Engineer: The target is a DUF1902 domain-containing protein from Caulobacteraceae.

Target sequence: MARTFYVKAIWAPEAEVWCSESDIPGLVLQSETLEEFEDLIRHFAPDLLASNLNIHEAVTIRFDASRQLDVAAA

Starting nanobody, numbered sequentially: QVQLQESGGGLVQAGGSLRLSCAASERLDSRYAVGWFRQGPGKEREFAAAIVFIFDRTYYADSVKGRFTISRDNDKNTVYLQMNSLKPDDTAVYYCAAVRLAGALMDFSPSDFDYWGQGTQVTVSS

Analyst: All structures and the direction of every binding change come from computation, with no measurement to confirm them.

Engineer: The first variant has asparagine in place of the binder's Phe108, in CDR3, which rests against target Val28. How does it fare?

Analyst: It underperforms the starting design, our reference, by a wide margin in silico. No reliable pose emerges, perhaps because a small polar amide covers valine poorly.

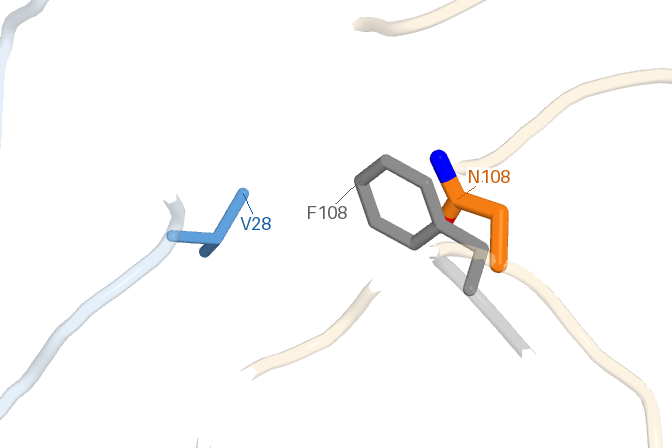
Asparagine replacing Phe108 near target Val28, with the old side chain gray, the new orange and the target blue. Throughout, dashed lines are the polar contacts of just the one model drawn; the text counts only contacts that most of the models share.

Engineer: What about valine in place of Gly103, whose backbone hydrogen-bonds to that of target Gln30?

Analyst: That underperforms in silico. Its placement is uncertain, so contacts offer no explanation, though this backbone pairing may best suit a residue without a side chain.

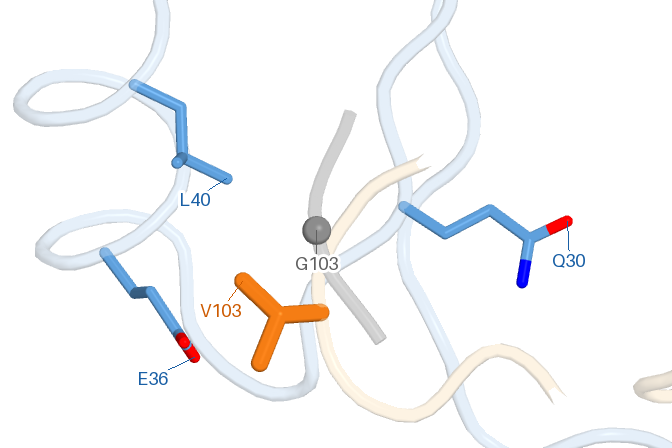
Valine replacing Gly103, with target Gln30, Glu36 and Leu40.

Engineer: Binder Met106 lies against the target's helical Phe44 and Leu48. What happens with alanine in its place?

Analyst: The variant greatly outperforms in silico and becomes the reference. Ala106 still touches Phe44, while new backbone hydrogen bonds link binder Arg31 and Leu101 to target Gln30, and binder Asp107 to target Gly26. A smaller side chain probably lets CDR3 settle closer.

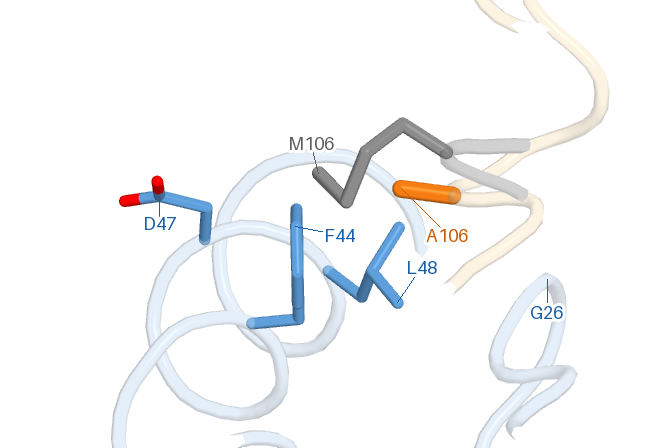
Alanine replacing Met106, with target Gly26, Phe44, Asp47 and Leu48.

Engineer: Next is isoleucine in place of both Phe55 and Asp107. Phe55, in CDR2, touches target Ile10; Asp107 touches target Leu48 and hydrogen-bonds to Gly26 and Asn52.

Analyst: In silico, the pair underperforms. Ile55 shifts to target Cys19. Ile107 keeps the Gly26 backbone bond and meets Val28, but loses Asn52, and the recently gained Gln30 bonds disappear. Either replacement could be responsible.

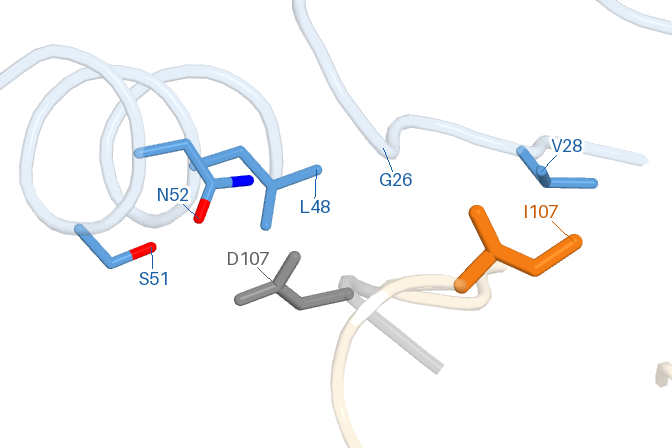
Isoleucine replacing Asp107, with target Gly26, Val28, Leu48 and Asn52.

Engineer: And arginine in place of Leu105, which contacts target Val28 through both side chain and backbone?

Analyst: It underperforms heavily in silico, with no dependable pose. A charge is probably unwelcome against this nonpolar patch.

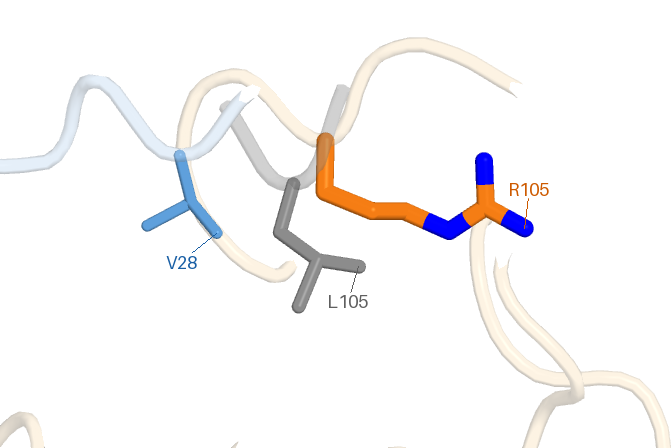
Arginine replacing Leu105, with target Val28.

Engineer: Binder Ala102 only grazes target Gln30. What does leucine in its place do?

Analyst: It outperforms in silico and is carried forward. Leu102 reaches target Ser31 and Glu32, apparently covering surface that alanine leaves open. Binder Phe55 also gains target Cys19, and Ala106 gains Leu48.

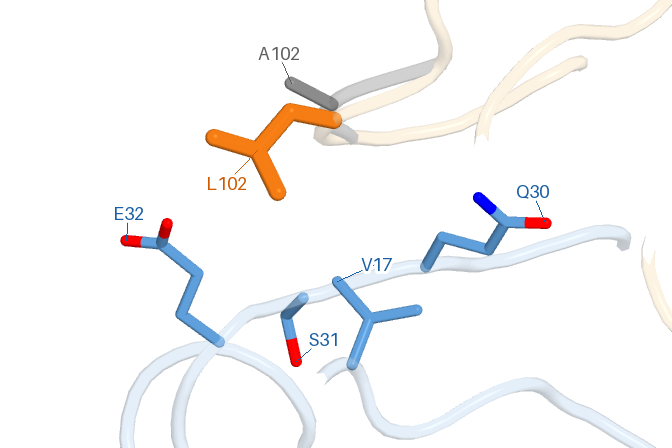
Leucine replacing Ala102, with target Gln30, Ser31 and Glu32.

Engineer: Suppose isoleucine takes the place of that Leu102, and tyrosine the place of Gly103, the backbone partner of target Gln30.

Analyst: Together they underperform badly in silico. Tyr103 keeps the pairing and reaches target Leu40, but Ile102 leaves Ser31 and Glu32, and binder Arg31 and Leu101 lose their Gln30 bonds. Branching near the backbone or added bulk may unsettle the loop.

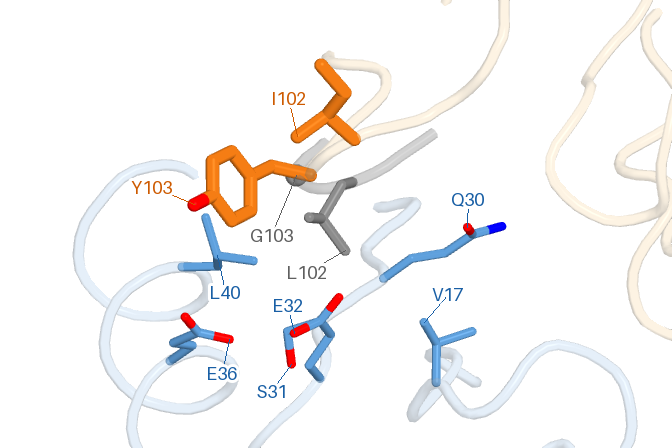
Isoleucine replacing Leu102 and tyrosine replacing Gly103, with target Gln30, Ser31, Glu32 and Leu40.

Engineer: What if methionine returns in place of Ala106, now touching target Phe44 and Leu48?

Analyst: The reversal underperforms in silico. Methionine keeps those partners and adds target Asp47, so wider contact does not help. This again suggests limited room beside the helix.

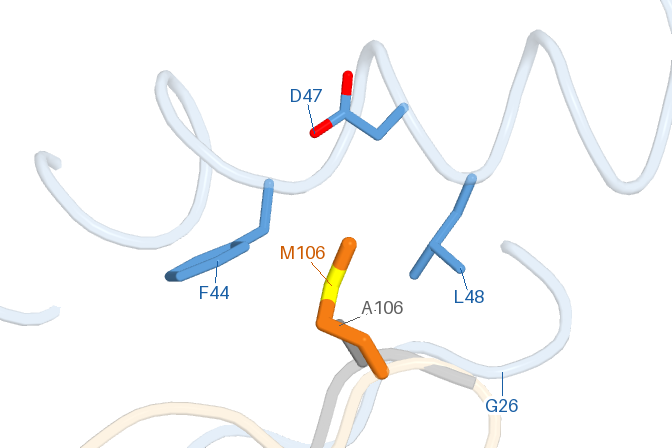
Methionine replacing Ala106, with target Phe44, Asp47 and Leu48.

Engineer: How about tyrosine in place of Phe108, against target Val28?

Analyst: It roughly matches the reference in silico and is not kept. Tyr108 touches Val28 and Gly26, while binder Ala106 loses target Leu48. Given the asparagine result, the ring seems to be what matters.

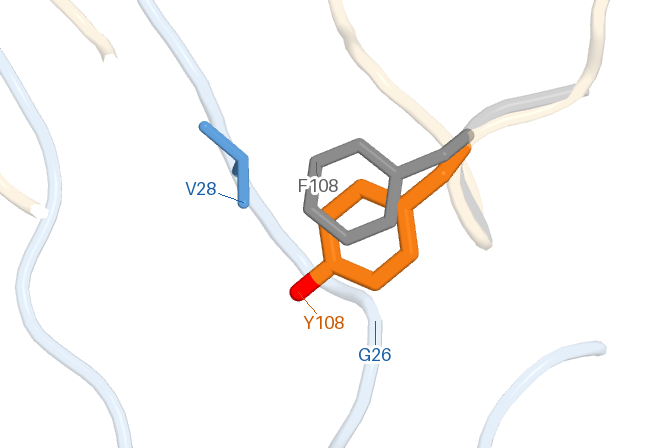
Tyrosine replacing Phe108, with target Gly26 and Val28.

Engineer: Now take arginine in place of CDR1's Ser30, which skims target Glu14 and Ala15, plus aspartate in place of Leu101, which lies on and hydrogen-bonds to target Gln30.

Analyst: This variant strongly underperforms in silico. Arg30 forms a salt bridge with Glu14, but Asp101 hardly reaches Gln30, and binder Leu102 slips off target Ser31 and Glu32. Those losses may outweigh the bridge, though neither replacement is assessed alone.

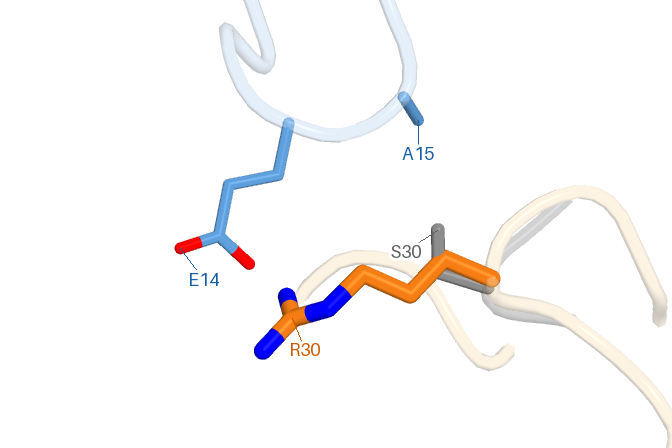
Arginine replacing Ser30, with target Glu14 and Ala15.

Engineer: Binder Arg31 hydrogen-bonds to target Ala15, Glu16 and Gln30, touches Val17 and forms a salt bridge with Glu32. What about glutamate in its place?

Analyst: The in silico result is severe underperformance, without a trustworthy pose. Glutamate cannot donate arginine's side-chain hydrogen bonds and would likely repel Glu32.

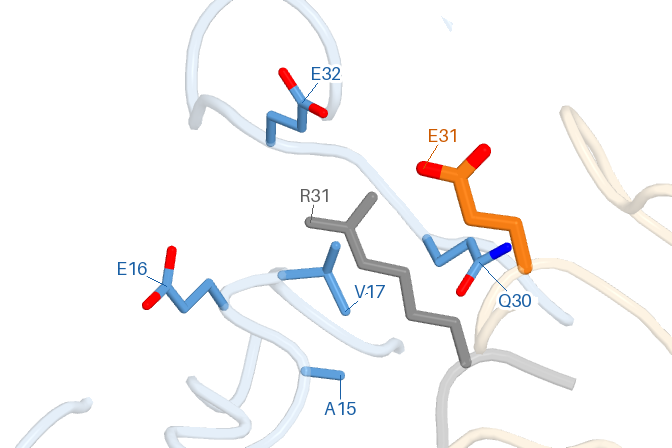
Glutamate replacing Arg31, with target Ala15, Glu16, Val17, Gln30 and Glu32.

Engineer: And tyrosine in place of Ala104, which sits against target Phe44?

Analyst: It underperforms by a long way in silico. The ring contacts target Leu29, Phe44 and Leu48, but binder Ala106 loses the helix and Arg31 loses its Gln30 bond. Tyrosine probably displaces its neighbor.

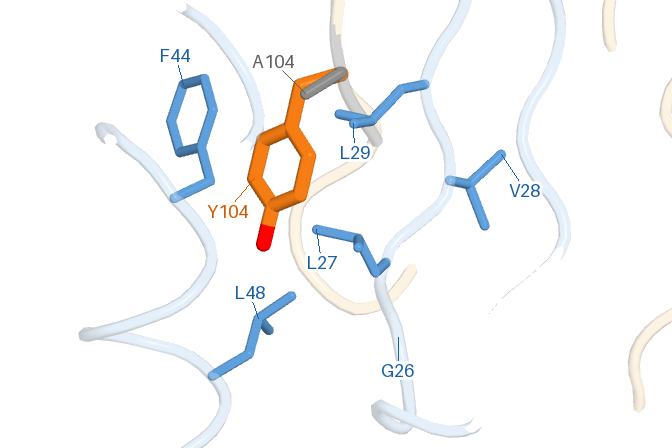
Tyrosine replacing Ala104, with target Leu29, Phe44 and Leu48.

Engineer: Does threonine work in place of Leu102, over target Ser31 and Glu32?

Analyst: In silico it underperforms sharply. Thr102 merely brushes target Gln30, and binder Ala106 loses Leu48. Like isoleucine, threonine branches near the backbone and seems to lack leucine's reach.

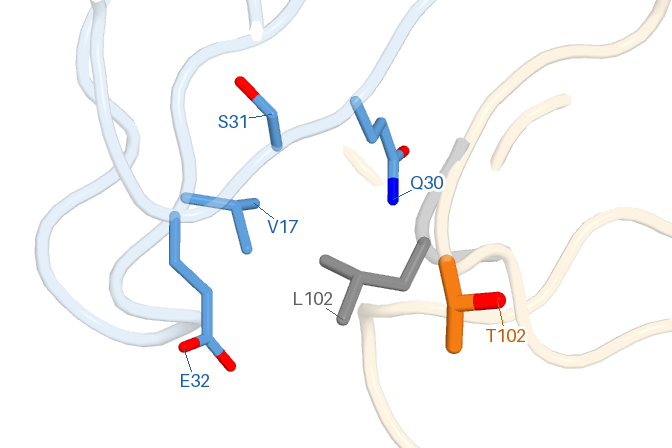
Threonine replacing Leu102, with target Gln30, Ser31 and Glu32.

Engineer: What about valine in place of Ser30, at the fringe of target Glu14 and Ala15?

Analyst: The two designs are about level in silico, so serine stays. Valine sits more fully against both residues, but this loop may be too exposed for that to matter.

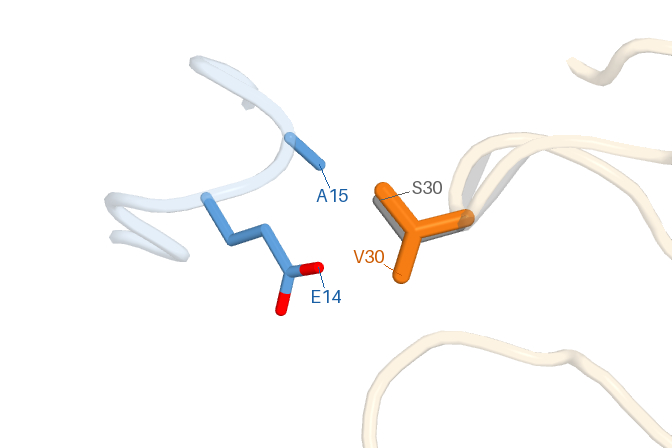
Valine replacing Ser30, with target Glu14 and Ala15.

Engineer: And glycine in place of Leu102, the contact for target Ser31 and Glu32?

Analyst: Glycine underperforms markedly in silico. It only skims target Gln30 and Glu36, while binder Arg31 and Leu101 lose their Gln30 bonds. Leucine's packing may help steady the surrounding loop.

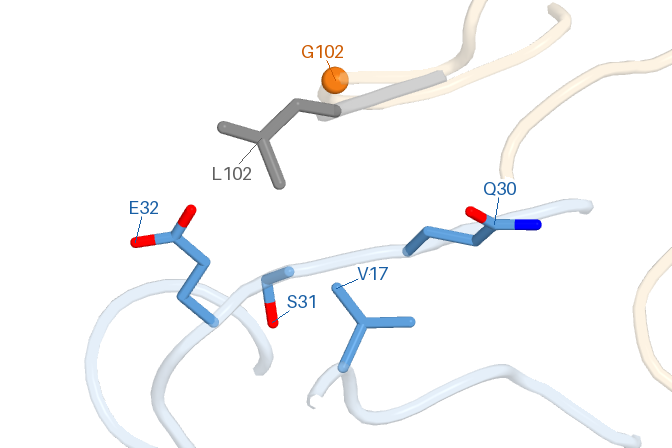
Glycine replacing Leu102, with target Gln30, Ser31 and Glu32.

Engineer: Consider methionine in place of Arg31, the partner of target Glu32, with arginine in place of Ala106, beside target Phe44 and Leu48.

Analyst: The combination drastically underperforms in silico, and its pose is unresolved. Losing the salt bridge and putting charged bulk against the helix are both plausible causes.

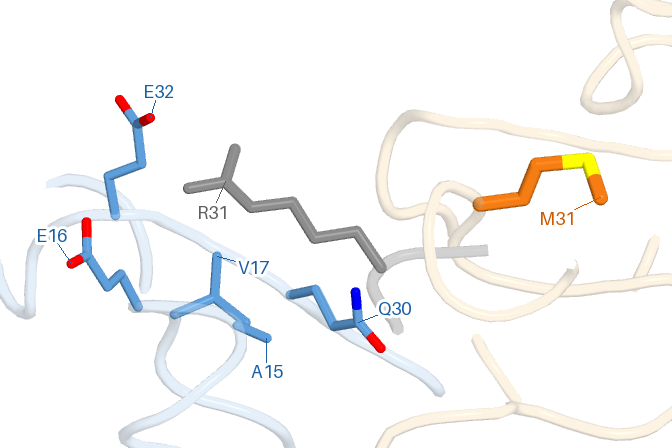
Methionine replacing Arg31, overlaid on the reference pose, with target Ala15, Glu16, Val17 and Glu32.

Engineer: What of tryptophan in place of Phe55, on target Ile10 and Cys19, together with phenylalanine in place of Leu101, on target Gln30?

Analyst: This outperforms in silico and becomes the reference. Trp55 adds target Ala12, and Phe101 preserves the packing and backbone bond with Gln30, although binder Arg31 loses its own Gln30 bond. Broader rings may cover these strands better, but the credit cannot be divided.

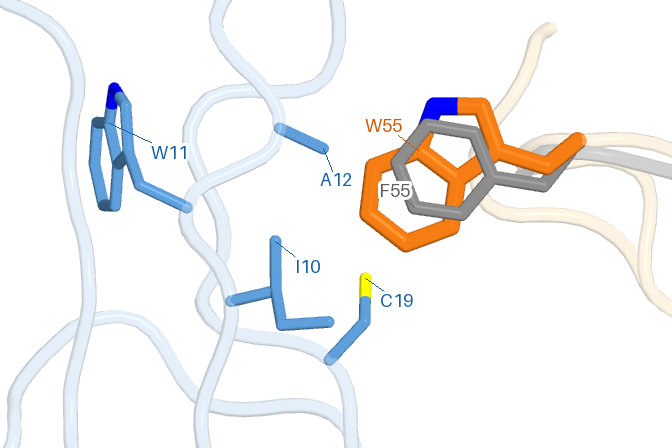
Tryptophan replacing Phe55, with target Ile10, Ala12 and Cys19.

Engineer: How does arginine fare in place of CDR2's Tyr59, another contact for target Val28?

Analyst: It falls far behind, underperforming in silico. Arg59 finds no stable partner, and binder Arg57 loses its salt bridge with target Glu21. Val28 again appears to prefer nonpolar cover.

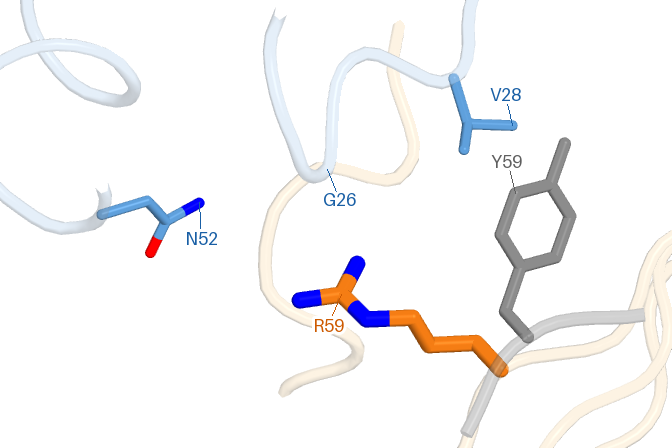
Arginine replacing Tyr59, with target Gly26, Val28 and Asn52.

Engineer: And lysine in place of Gly103, paired with the backbone of target Gln30?

Analyst: It underperforms substantially in silico. Lysine keeps the pairing, touches target Leu40 and forms a salt bridge with Glu36. However, binder Arg57 loses its Glu21 bridge, Phe101 its Gln30 bond and Leu102 its Ser31 contact. Accommodating a side chain here may shift the binder.

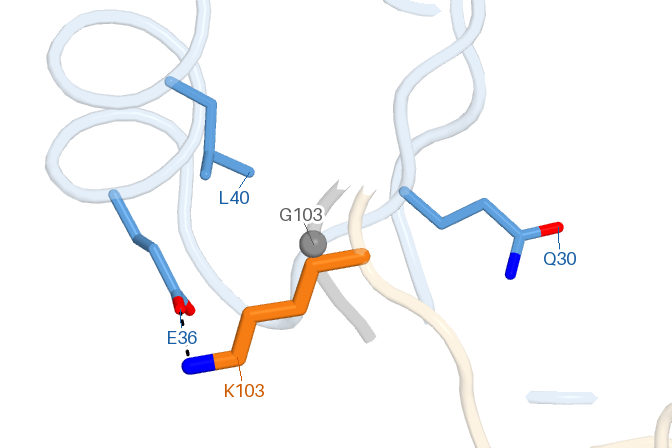
Lysine replacing Gly103, with target Gln30, Glu36 and Leu40.

Engineer: Which design comes out best overall?

Analyst: The one carrying Trp55, Phe101, Leu102 and Ala106. It far outperforms the start in silico, with a confidently predicted interface.

Final sequence: QVQLQESGGGLVQAGGSLRLSCAASERLDSRYAVGWFRQGPGKEREFAAAIVFIWDRTYYADSVKGRFTISRDNDKNTVYLQMNSLKPDDTAVYYCAAVRFLGALADFSPSDFDYWGQGTQVTVSS

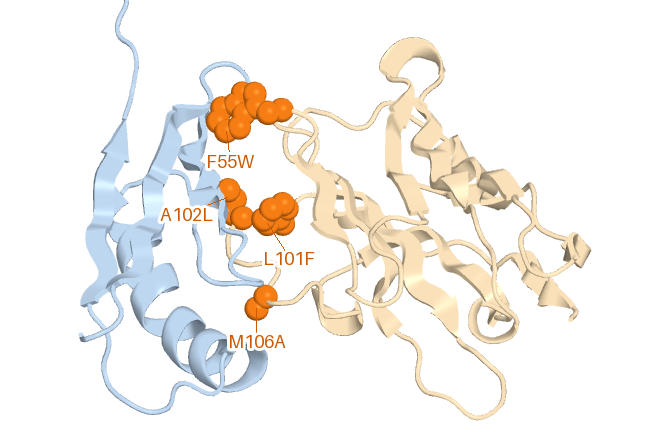
The final complex, target pale blue and binder pale orange, with side chains that differ from the start as orange spheres.

Engineer: So what does this target want from a binder?

Analyst: The predictions favor a CDR3 that pairs its backbone with target Gly26, Val28 and Gln30. On the binder, that goes with glycine at 103, leucine at 102, a large nonpolar residue at 101, and alanines at 104 and 106 facing the helix, where Asp107 bonds to target Asn52.

They also favor covering target Val28 with binder Tyr59, Leu105 and an aromatic residue at 108. Binder Ile54 and Trp55 cover the patch around target Ala12 and Cys19, while Arg31 and Arg57 pair with target Glu32 and Glu21.

They disfavor charged or small polar side chains against Val28, bulk at binder positions 103, 104 and 106, and an acid at 31. An extra contact or salt bridge is not expected to improve binding when it costs established ones.